Changing a nanobody against an Acidobacteriota glutaredoxin, one design at a time

The target is a glutaredoxin from Acidobacteriota, and the sequence shown may be one domain of it.

Target sequence: MQSSSHIGDNTPMELLVYSADWCRDCREAKRFLATHSIPYTEINIETTPGAADKVIAQTGKRGIPQFVLDGKWIQPYKPGQGFLHDEMSALFGVNANK

Starting nanobody sequence: QVQLVESGGGLVQAGGSLRLSCAASGSTSKMDLMGWYRQAPGKQRDFLAVITSDEPPYYADSVKGRFTISRDNAKNTAYLQMNSLKVEDTAVYYCAANEDDYDIPMYWGQGTQVTVSS

A model of the two together, with the target as the first chain:
Amino acid sequence: MQSSSHIGDNTPMELLVYSADWCRDCREAKRFLATHSIPYTEINIETTPGAADKVIAQTGKRGIPQFVLDGKWIQPYKPGQGFLHDEMSALFGVNANK
Amino acid sequence: QVQLVESGGGLVQAGGSLRLSCAASGSTSKMDLMGWYRQAPGKQRDFLAVITSDEPPYYADSVKGRFTISRDNAKNTAYLQMNSLKVEDTAVYYCAANEDDYDIPMYWGQGTQVTVSS
Repeated sequence: MQSSSHIGDNTPMELLVYSADWCRDCREAKRFLATHSIPYTEINIETTPGAADKVIAQTGKRGIPQFVLDGKWIQPYKPGQGFLHDEMSALFGVNANK
Repeated sequence: QVQLVESGGGLVQAGGSLRLSCAASGSTSKMDLMGWYRQAPGKQRDFLAVITSDEPPYYADSVKGRFTISRDNAKNTAYLQMNSLKVEDTAVYYCAANEDDYDIPMYWGQGTQVTVSS
């Protein structure tokens, strides 16, 4: 059996997703994660106090979704392009290993 | 520099309707995202509805089917039609907006009080 990605092989991967239900790129990001069985914790900026402020403080931007993978902030979309499917596939080691 | 001004709040009996307006002024850029929020005393701010220039409106489950957001781009104004009002809809209602394709609102209005009596 092929070894899984380098992320989380021996320790639990912690992935947070800052999102909102009305956000198209957020829906695409969550679909990507679900399709590849990548576990995550959603932090909805409309229901979690201070979450929107934390996005701004950590990224300097007002955009969602944002991934926080083992404490590292990663923007999984680009304005005008939407969710970065190929880049995220490479990051999580999915489809890119085939 | 951008000001959002809400209007249309007031006192209404349960089952009634109100229409809120939010006019944006003070910018040469048009607003892309416009949204409505509310906050009751002692509670956190609740998201209600959002509209952008290129997607259908989105609604929180608590108001879906009763509230309708719309916009008039020529007037740089958003509207919230509130029907079948309930006492729990009593709150200060806030308009929020951005000039760009960003998702987290940069501009907020001062709020308009809606009071629903039984």

The structures here are predictions, and each binding verdict comes from scoring the interfaces in them, so nothing below was measured. Residues are numbered sequentially along each chain as shown, not by an antibody scheme.

The first design made a single change in CDR3 of the nanobody, M106→Q. In the starting design, M106 lay against R62 of the target. Predicted affinity was essentially unchanged, so the starting sequence stayed the working design. Q106 still rested on R62. Methionine and glutamine are similar in length, which may be why swapping an apolar chain for a polar one made so little difference.

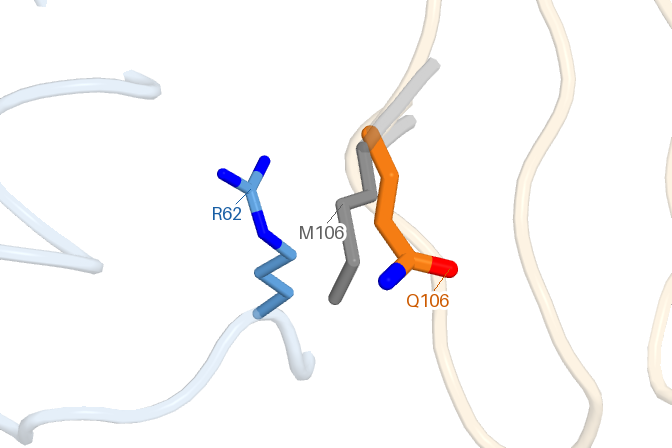
Close-up of M106→Q, with the old side chain in gray, the new one in orange and the target's R62 in blue. These views use one predicted model apiece and draw its polar contacts as dashes; some don't hold up in repeat predictions, and the text doesn't count them.

The second design carried two changes, Y58→F at the end of CDR2 and D101→S in CDR3. Y58 sat against D21 and W22 of the target, while D101 had no steady contact with it. The pair was favored by the calculation and became the working design. F58 kept both of its neighbors and S101 still touched nothing, but the loop around it rearranged: the binder's Y102 left R62 for W22, C23 and R24, and D103 lost its contact with W22 and its paired backbone hydrogen bonds with R62. Removing a negative charge from CDR3 may have helped the loop resettle, though this design alone could not say which change mattered.

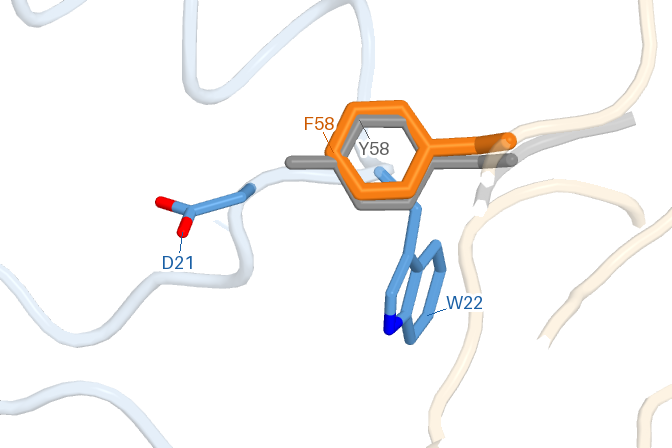
Close-up of Y58→F, with the target's D21 and W22.

The next design reversed half of that pair, F58→Y, leaving S101 in place. F58 was touching D21 and W22. The calculation saw no real difference, and the working design kept F58. Y58 held the same two contacts and added a hydrogen bond to D21, which apparently bought little. The comparison is useful, because it amounts to the starting sequence with only D101→S, and it did about as well as the pair. Most of the earlier predicted gain therefore seems to trace to position 101.

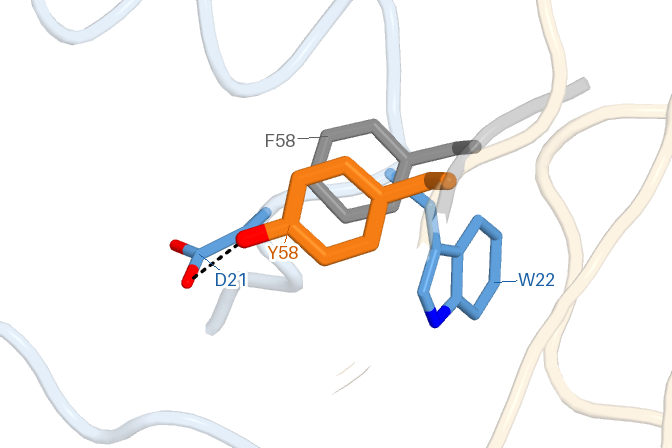
Close-up of F58→Y, with the target's D21 and W22.

Position 58 was then changed again, F58→M, replacing an aromatic ring that lay against D21 and W22 with a flexible, unbranched chain. Predicted binding was weaker, and the change was not carried forward. M58 still reached both target residues. Elsewhere, the binder's Y102 gained a hydrogen bond to R24 but lost its contact with W22. Since phenylalanine and tyrosine scored alike here, the likely reason is that an aromatic ring suits the neighborhood of W22 better than methionine does.

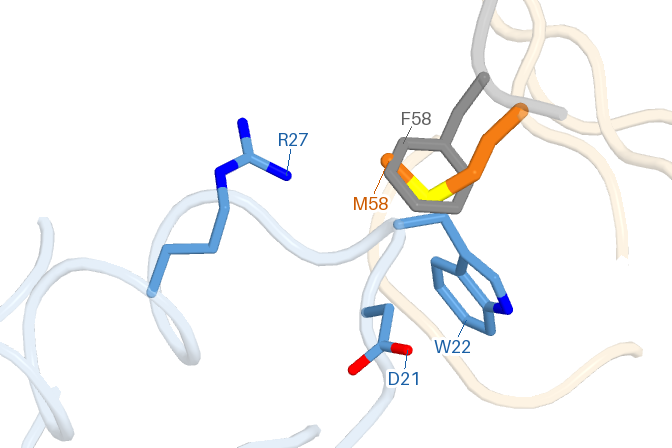
Close-up of F58→M, with the target's D21, W22 and R27.

Another design paired L33→M in CDR1 with I104→P in CDR3. L33 lay against W22. I104 was far more deeply engaged, touching I45, A52, V55, I56, R62 and I64 and sharing paired backbone hydrogen bonds with R62. The pair was computed to be strongly unfavorable, and the working design stood. The nanobody was predicted to sit differently on the target, with M33 making no steady contact and P104 touching only W22. Proline is smaller and more rigid than isoleucine, so it probably could not fill the same place, but the two changes were not separated.

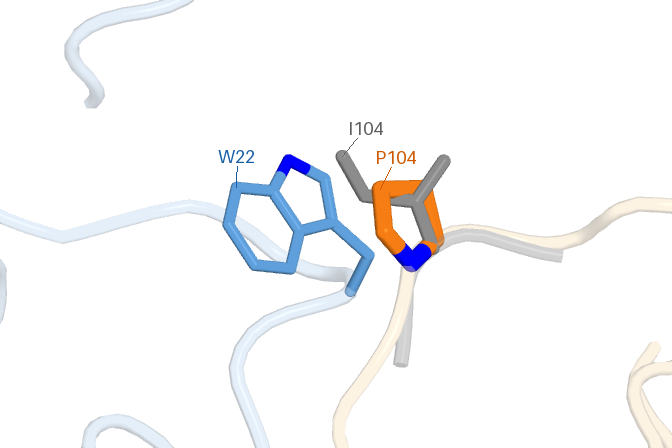
Close-up of I104→P, with the old binder laid onto the new pose and the target's W22 drawn.

Two more CDR3 positions changed together in the following design, N98→L and P105→R. N98 only grazed R62, while P105 made a hydrogen bond to R62 through its backbone. Predicted affinity decreased sharply, so neither change was kept. L98 now lay on W22, but R105 sat close to R62, and the whole nanobody shifted. Q44 lost P49, F47 traded E46 for D21, and E55 lost its salt bridge with R27. Two positive charges side by side repel, which is a plausible reason for the drop, although N98→L may have contributed.

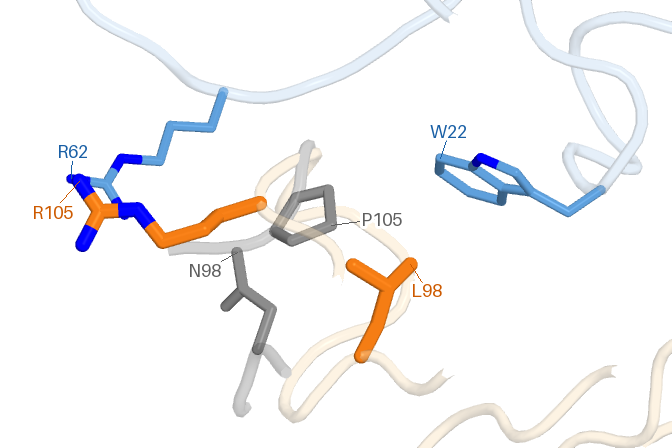
Close-up of P105→R and N98→L, with the target's W22 and R62.

The next design tested I104 by itself with a modest change, I104→V. The isoleucine still had its six target neighbors and its backbone pairing with R62. Even this was strongly disfavored by the calculation, and I104 stayed. V104 kept the backbone pairing but touched only A52 and R62, losing I45, V55, I56 and I64. Y102 gained paired backbone hydrogen bonds with I64 and lost W22. Valine is just one carbon shorter, so the inference is that this pocket needs the full length of isoleucine.

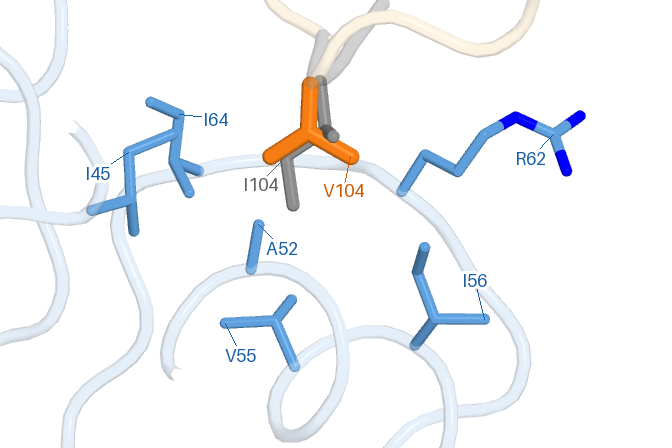
Close-up of I104→V, with the target's I45, A52, V55, I56, R62 and I64.

Attention moved to the neighbors of I104 with Y102→S and D103→E, made together. Y102 was lying across W22, C23 and R24, and D103 rested on R62. Predicted binding was stronger, and the pair entered the working design. S102 gave up the tyrosine's three contacts, but it sat against D25, formed a hydrogen bond with it, and made paired backbone hydrogen bonds with I64. E103 stayed on R62. I104 lost I45 and gained a further backbone hydrogen bond to R62. A small polar residue at 102 may let the loop settle closer to the target, but the credit belongs to the pair.

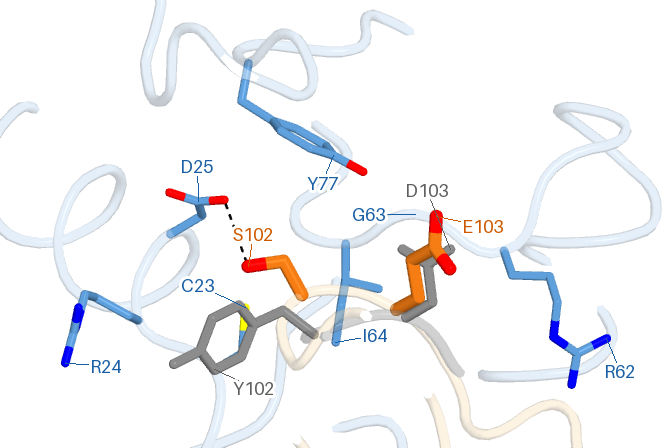
Close-up of Y102→S and D103→E, with the target's C23, R24, D25, R62, G63, I64 and Y77.

Both S102 and I104 were then replaced, S102→V and I104→W. S102 had its bonds to D25 and I64, and I104 was lodged among A52, V55, I56, R62 and I64. The pair was computed to be highly unfavorable and was dropped. V102 lost the bonds to D25 and I64 and made only glancing contacts. W104 touched W22, I45, A52, I56, R62 and I64, but its backbone bonds with R62 were gone, and contacts made by Q44, F47 and F58 shifted. Tryptophan is probably too bulky for the isoleucine's place, and valine cannot replace serine's hydrogen bond.

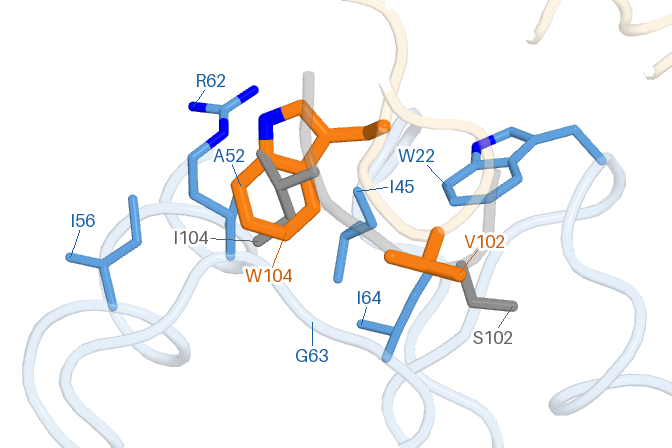
Close-up of I104→W and S102→V, with the target's W22, I45, A52, I56, R62, G63 and I64.

A small change in CDR2 followed, T52→S. The threonine made only slight contact with W22. Predicted affinity decreased, and T52 was retained. S52 had no steady contact with the target, while E55 came to rest against R24 and I104 regained I45. Those gains did not translate into a better verdict. Serine lacks threonine's methyl group, and losing that bit of surface beside W22 is a possible reason, though the contacts alone do not fully explain the drop.

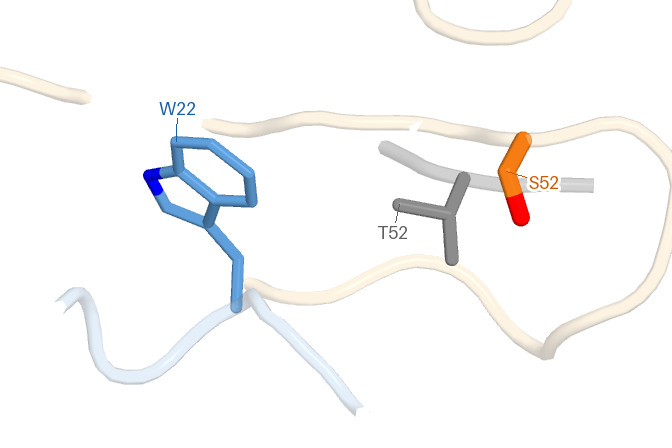
Close-up of T52→S, with the target's W22.

The next design put a large aromatic residue back at 102 and shortened its neighbor, S102→W with E103→D. S102 was bonded to D25 and I64, and E103 lay on R62. The calculation disfavored the pair, and the working design was unchanged. W102 covered W22, C23 and R24, much as the earlier tyrosine had, but the bonds to D25 and I64 were lost, as was one backbone hydrogen bond from I104 to R62. D103 still touched R62. Tryptophan's bulk and loss of serine's hydrogen bond are the likelier causes, though the shorter acid cannot be ruled out.

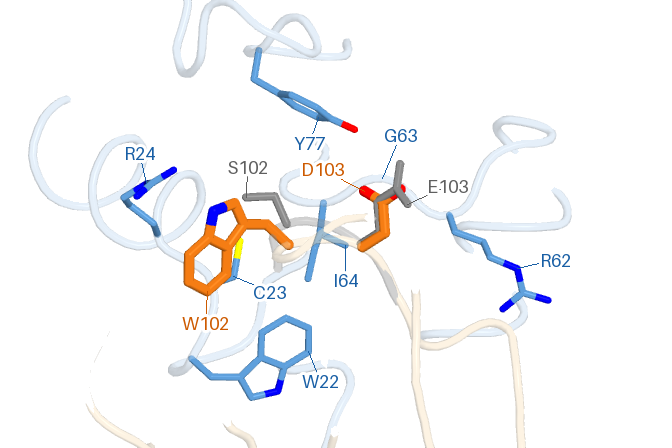
Close-up of S102→W and E103→D, with the target's W22, C23, R24, R62, G63, I64 and Y77.

E55→D in CDR2 was then combined with P105→L in CDR3. E55 formed salt bridges with both R24 and R27, while P105 lay on W22 and made a backbone hydrogen bond to R62. Predicted binding was much weaker, and both original residues were kept. D55 held its salt bridge with R24 but lost the one with R27, and L105 merely grazed E46 and R62. Aspartate is one carbon shorter than glutamate, which fits the lost salt bridge, but how much of the damage came from each position is unknown.

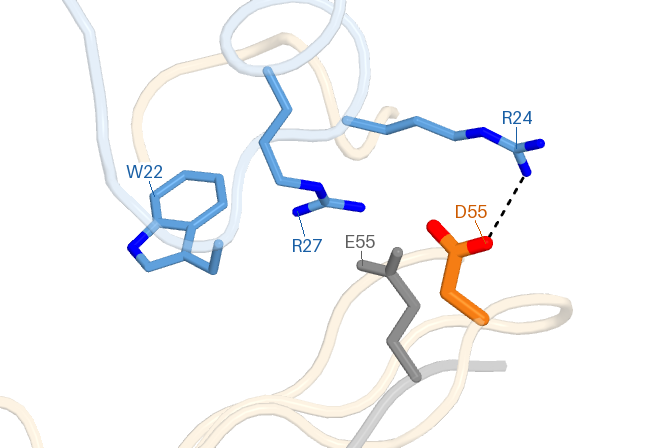
Close-up of E55→D, with the target's W22, R24 and R27.

Position 106 came up again with M106→G, removing the side chain that rested on R62. This was computed to be favorable, and G106 joined the working design. The glycine only brushed R62, so the gain came despite a smaller contact. Glutamine had done no better than methionine here, so a plausible reading is that a long side chain at 106 earns little and that the loop does better without one.

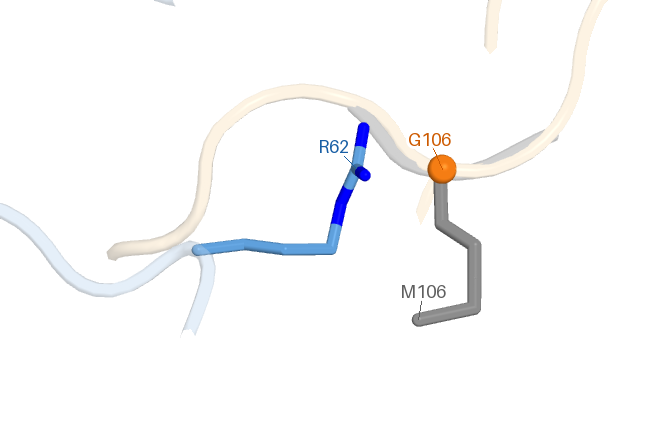
Close-up of M106→G, with the target's R62.

On this new background, T52→S was paired with P105→L. T52 still touched W22 lightly, and P105 lay against W22. The pair was strongly disfavored by the calculation, and neither change was adopted. S52 lost its slight contact, while L105 remained on W22. The contacts do not account for so large a drop. T52→S had cost less by itself on the previous background, so P105→L probably added to the harm, perhaps because leucine is more flexible than proline.

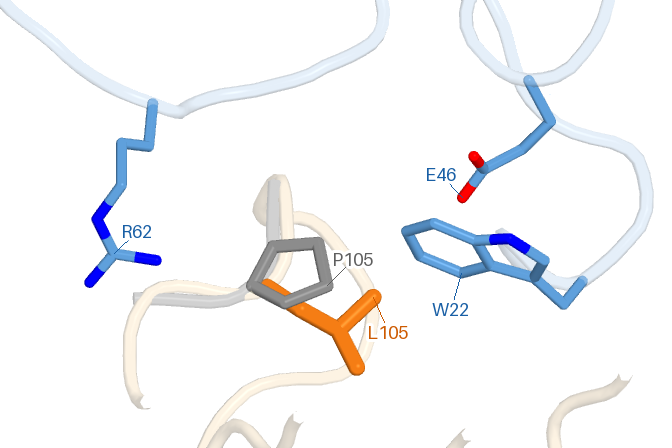
Close-up of P105→L, with the target's W22, E46 and R62.

T52→S appeared once more, now with P56→E in CDR2. T52 had its light touch on W22, and P56 had no steady contact with the target. Predicted affinity decreased, and the working design held. E56 only skimmed R27, while the neighboring E55 lost its salt bridges with both R24 and R27. S102 gained a hydrogen bond to the backbone of D25, and I104 touched I45 again. Losing two salt bridges is a reasonable explanation, but T52→S had already looked harmful without P56→E.

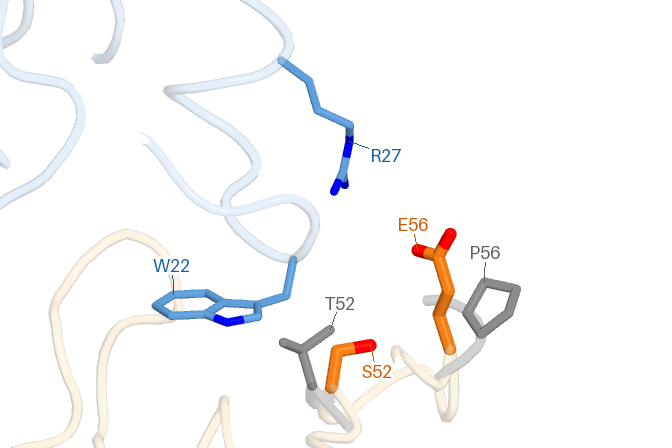
Close-up of P56→E and T52→S, with the target's W22 and R27.

The next design isolated T52→S on the current background, where the threonine still lightly touched W22. Predicted binding was weaker, as it had been before M106→G, and T52 stayed. S52 made no steady contact, and no other contact changed. With so little else moving, the missing methyl group is the simplest explanation, although a light contact seems a small thing to matter this much.

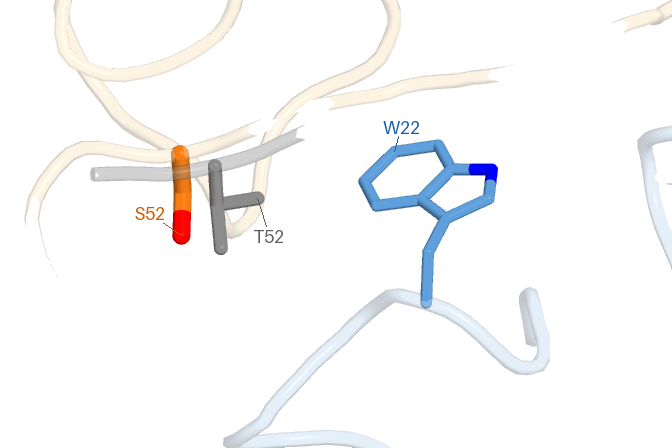
Close-up of T52→S on the later background, with the target's W22.

E99→Y and P105→L, both in CDR3, came next. E99 had no steady contact with the target, and P105 lay on W22. The combination was computed to be unfavorable and was set aside. Y99 also touched nothing steadily. L105 stayed on W22 and made a backbone hydrogen bond to R62, while D32 gained a salt bridge with R24 and S101 a hydrogen bond to the same arginine. On contacts alone this should have looked better, so they do not explain the result.

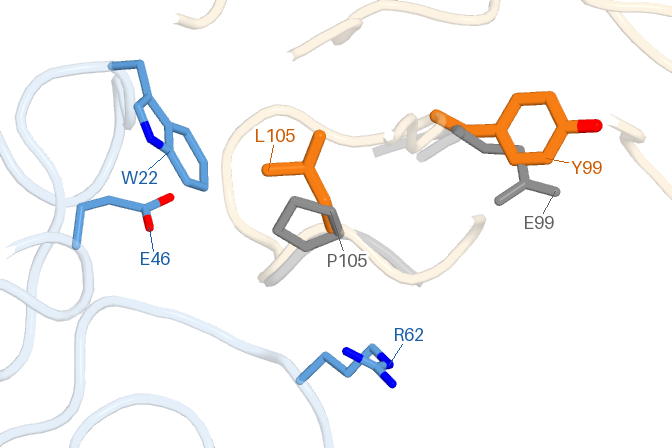
Close-up of P105→L and E99→Y, with the target's W22, E46 and R62.

Another design changed CDR1, D32→E, at a position with no steady contact in the working design. The verdict was neutral, with predicted affinity about the same, and D32 was kept. E32 made no steady contact either. Lengthening an acid that does not reach the target would be expected to change little.

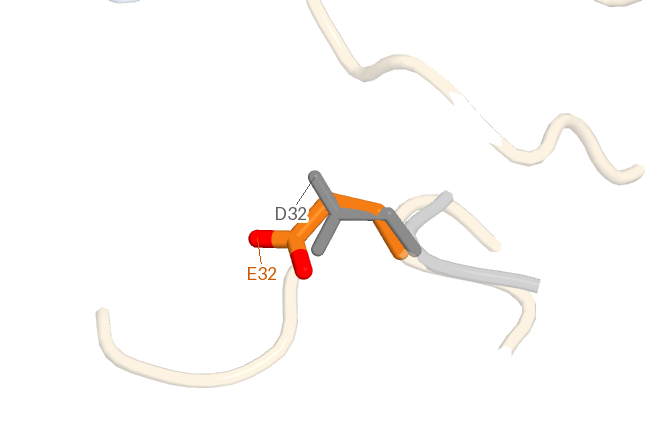
Close-up of D32→E, with no target residue close enough to be drawn.

The best design overall was therefore the one that became the working design with M106→G. It carries Y58→F, D101→S, Y102→S, D103→E and M106→G, and its predicted binding is far stronger than that of the starting nanobody.

Final nanobody sequence: QVQLVESGGGLVQAGGSLRLSCAASGSTSKMDLMGWYRQAPGKQRDFLAVITSDEPPFYADSVKGRFTISRDNAKNTAYLQMNSLKVEDTAVYYCAANEDSSEIPGYWGQGTQVTVSS

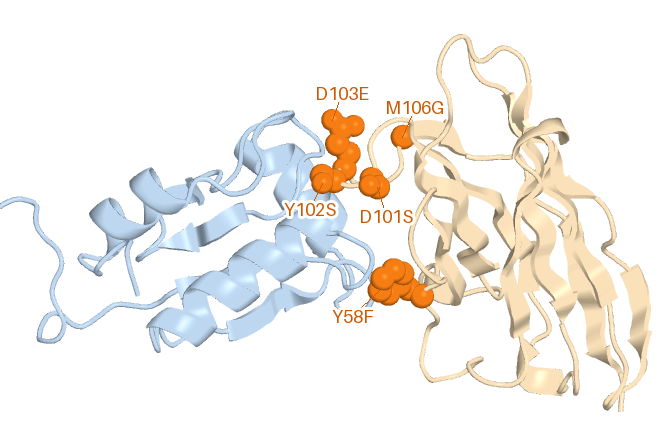
The whole final complex, with the target in pale blue, the binder in pale orange and the side chains that differ from the start shown as orange spheres.

Taken together, the predictions favor a nanobody that fills one greasy pocket precisely and answers the charges around it. Position 104 matters most clearly. Isoleucine sits among A52, V55, I56 and I64 of the target while its backbone bonds with R62. Valine alone was much worse, and designs containing proline or tryptophan there fared just as badly, so the residue should be neither trimmed nor enlarged.

Next to it, position 102 favors a small polar residue. Serine can bond with D25 and pair through its backbone with I64, whereas designs with valine or tryptophan lost those bonds and scored worse. An acid at 103 sits well against the positive charge of R62; glutamate is in the best design, but its advantage over aspartate was never isolated. Proline is the safer choice at 105, since every design with leucine or arginine there did worse, though always alongside another change. At 106, glycine was favored over methionine, and glutamine offered no gain over methionine.

In CDR2, position 58 wants an aromatic ring beside W22 and D21, and phenylalanine and tyrosine served about equally well. Threonine at 52 is worth keeping, because serine was worse both times it was tested alone. Glutamate at 55 reaches both R24 and R27, and designs that lost one or both of those salt bridges scored worse, again with other changes present. At 101, where nothing touches the target, serine appeared better than aspartate. L33, Y37, Q44, F47 and V50 complete the contact surface around W22, E46 and P49, but L33 was changed only once, in a pair, and the other four never were, so their importance is inferred from contacts alone.

The main things to avoid are a positive charge near R62, any change in the size of the residue at 104, and bulk at 102. Extra contacts were also a poor guide by themselves, since several designs gained some and were still predicted to bind less well.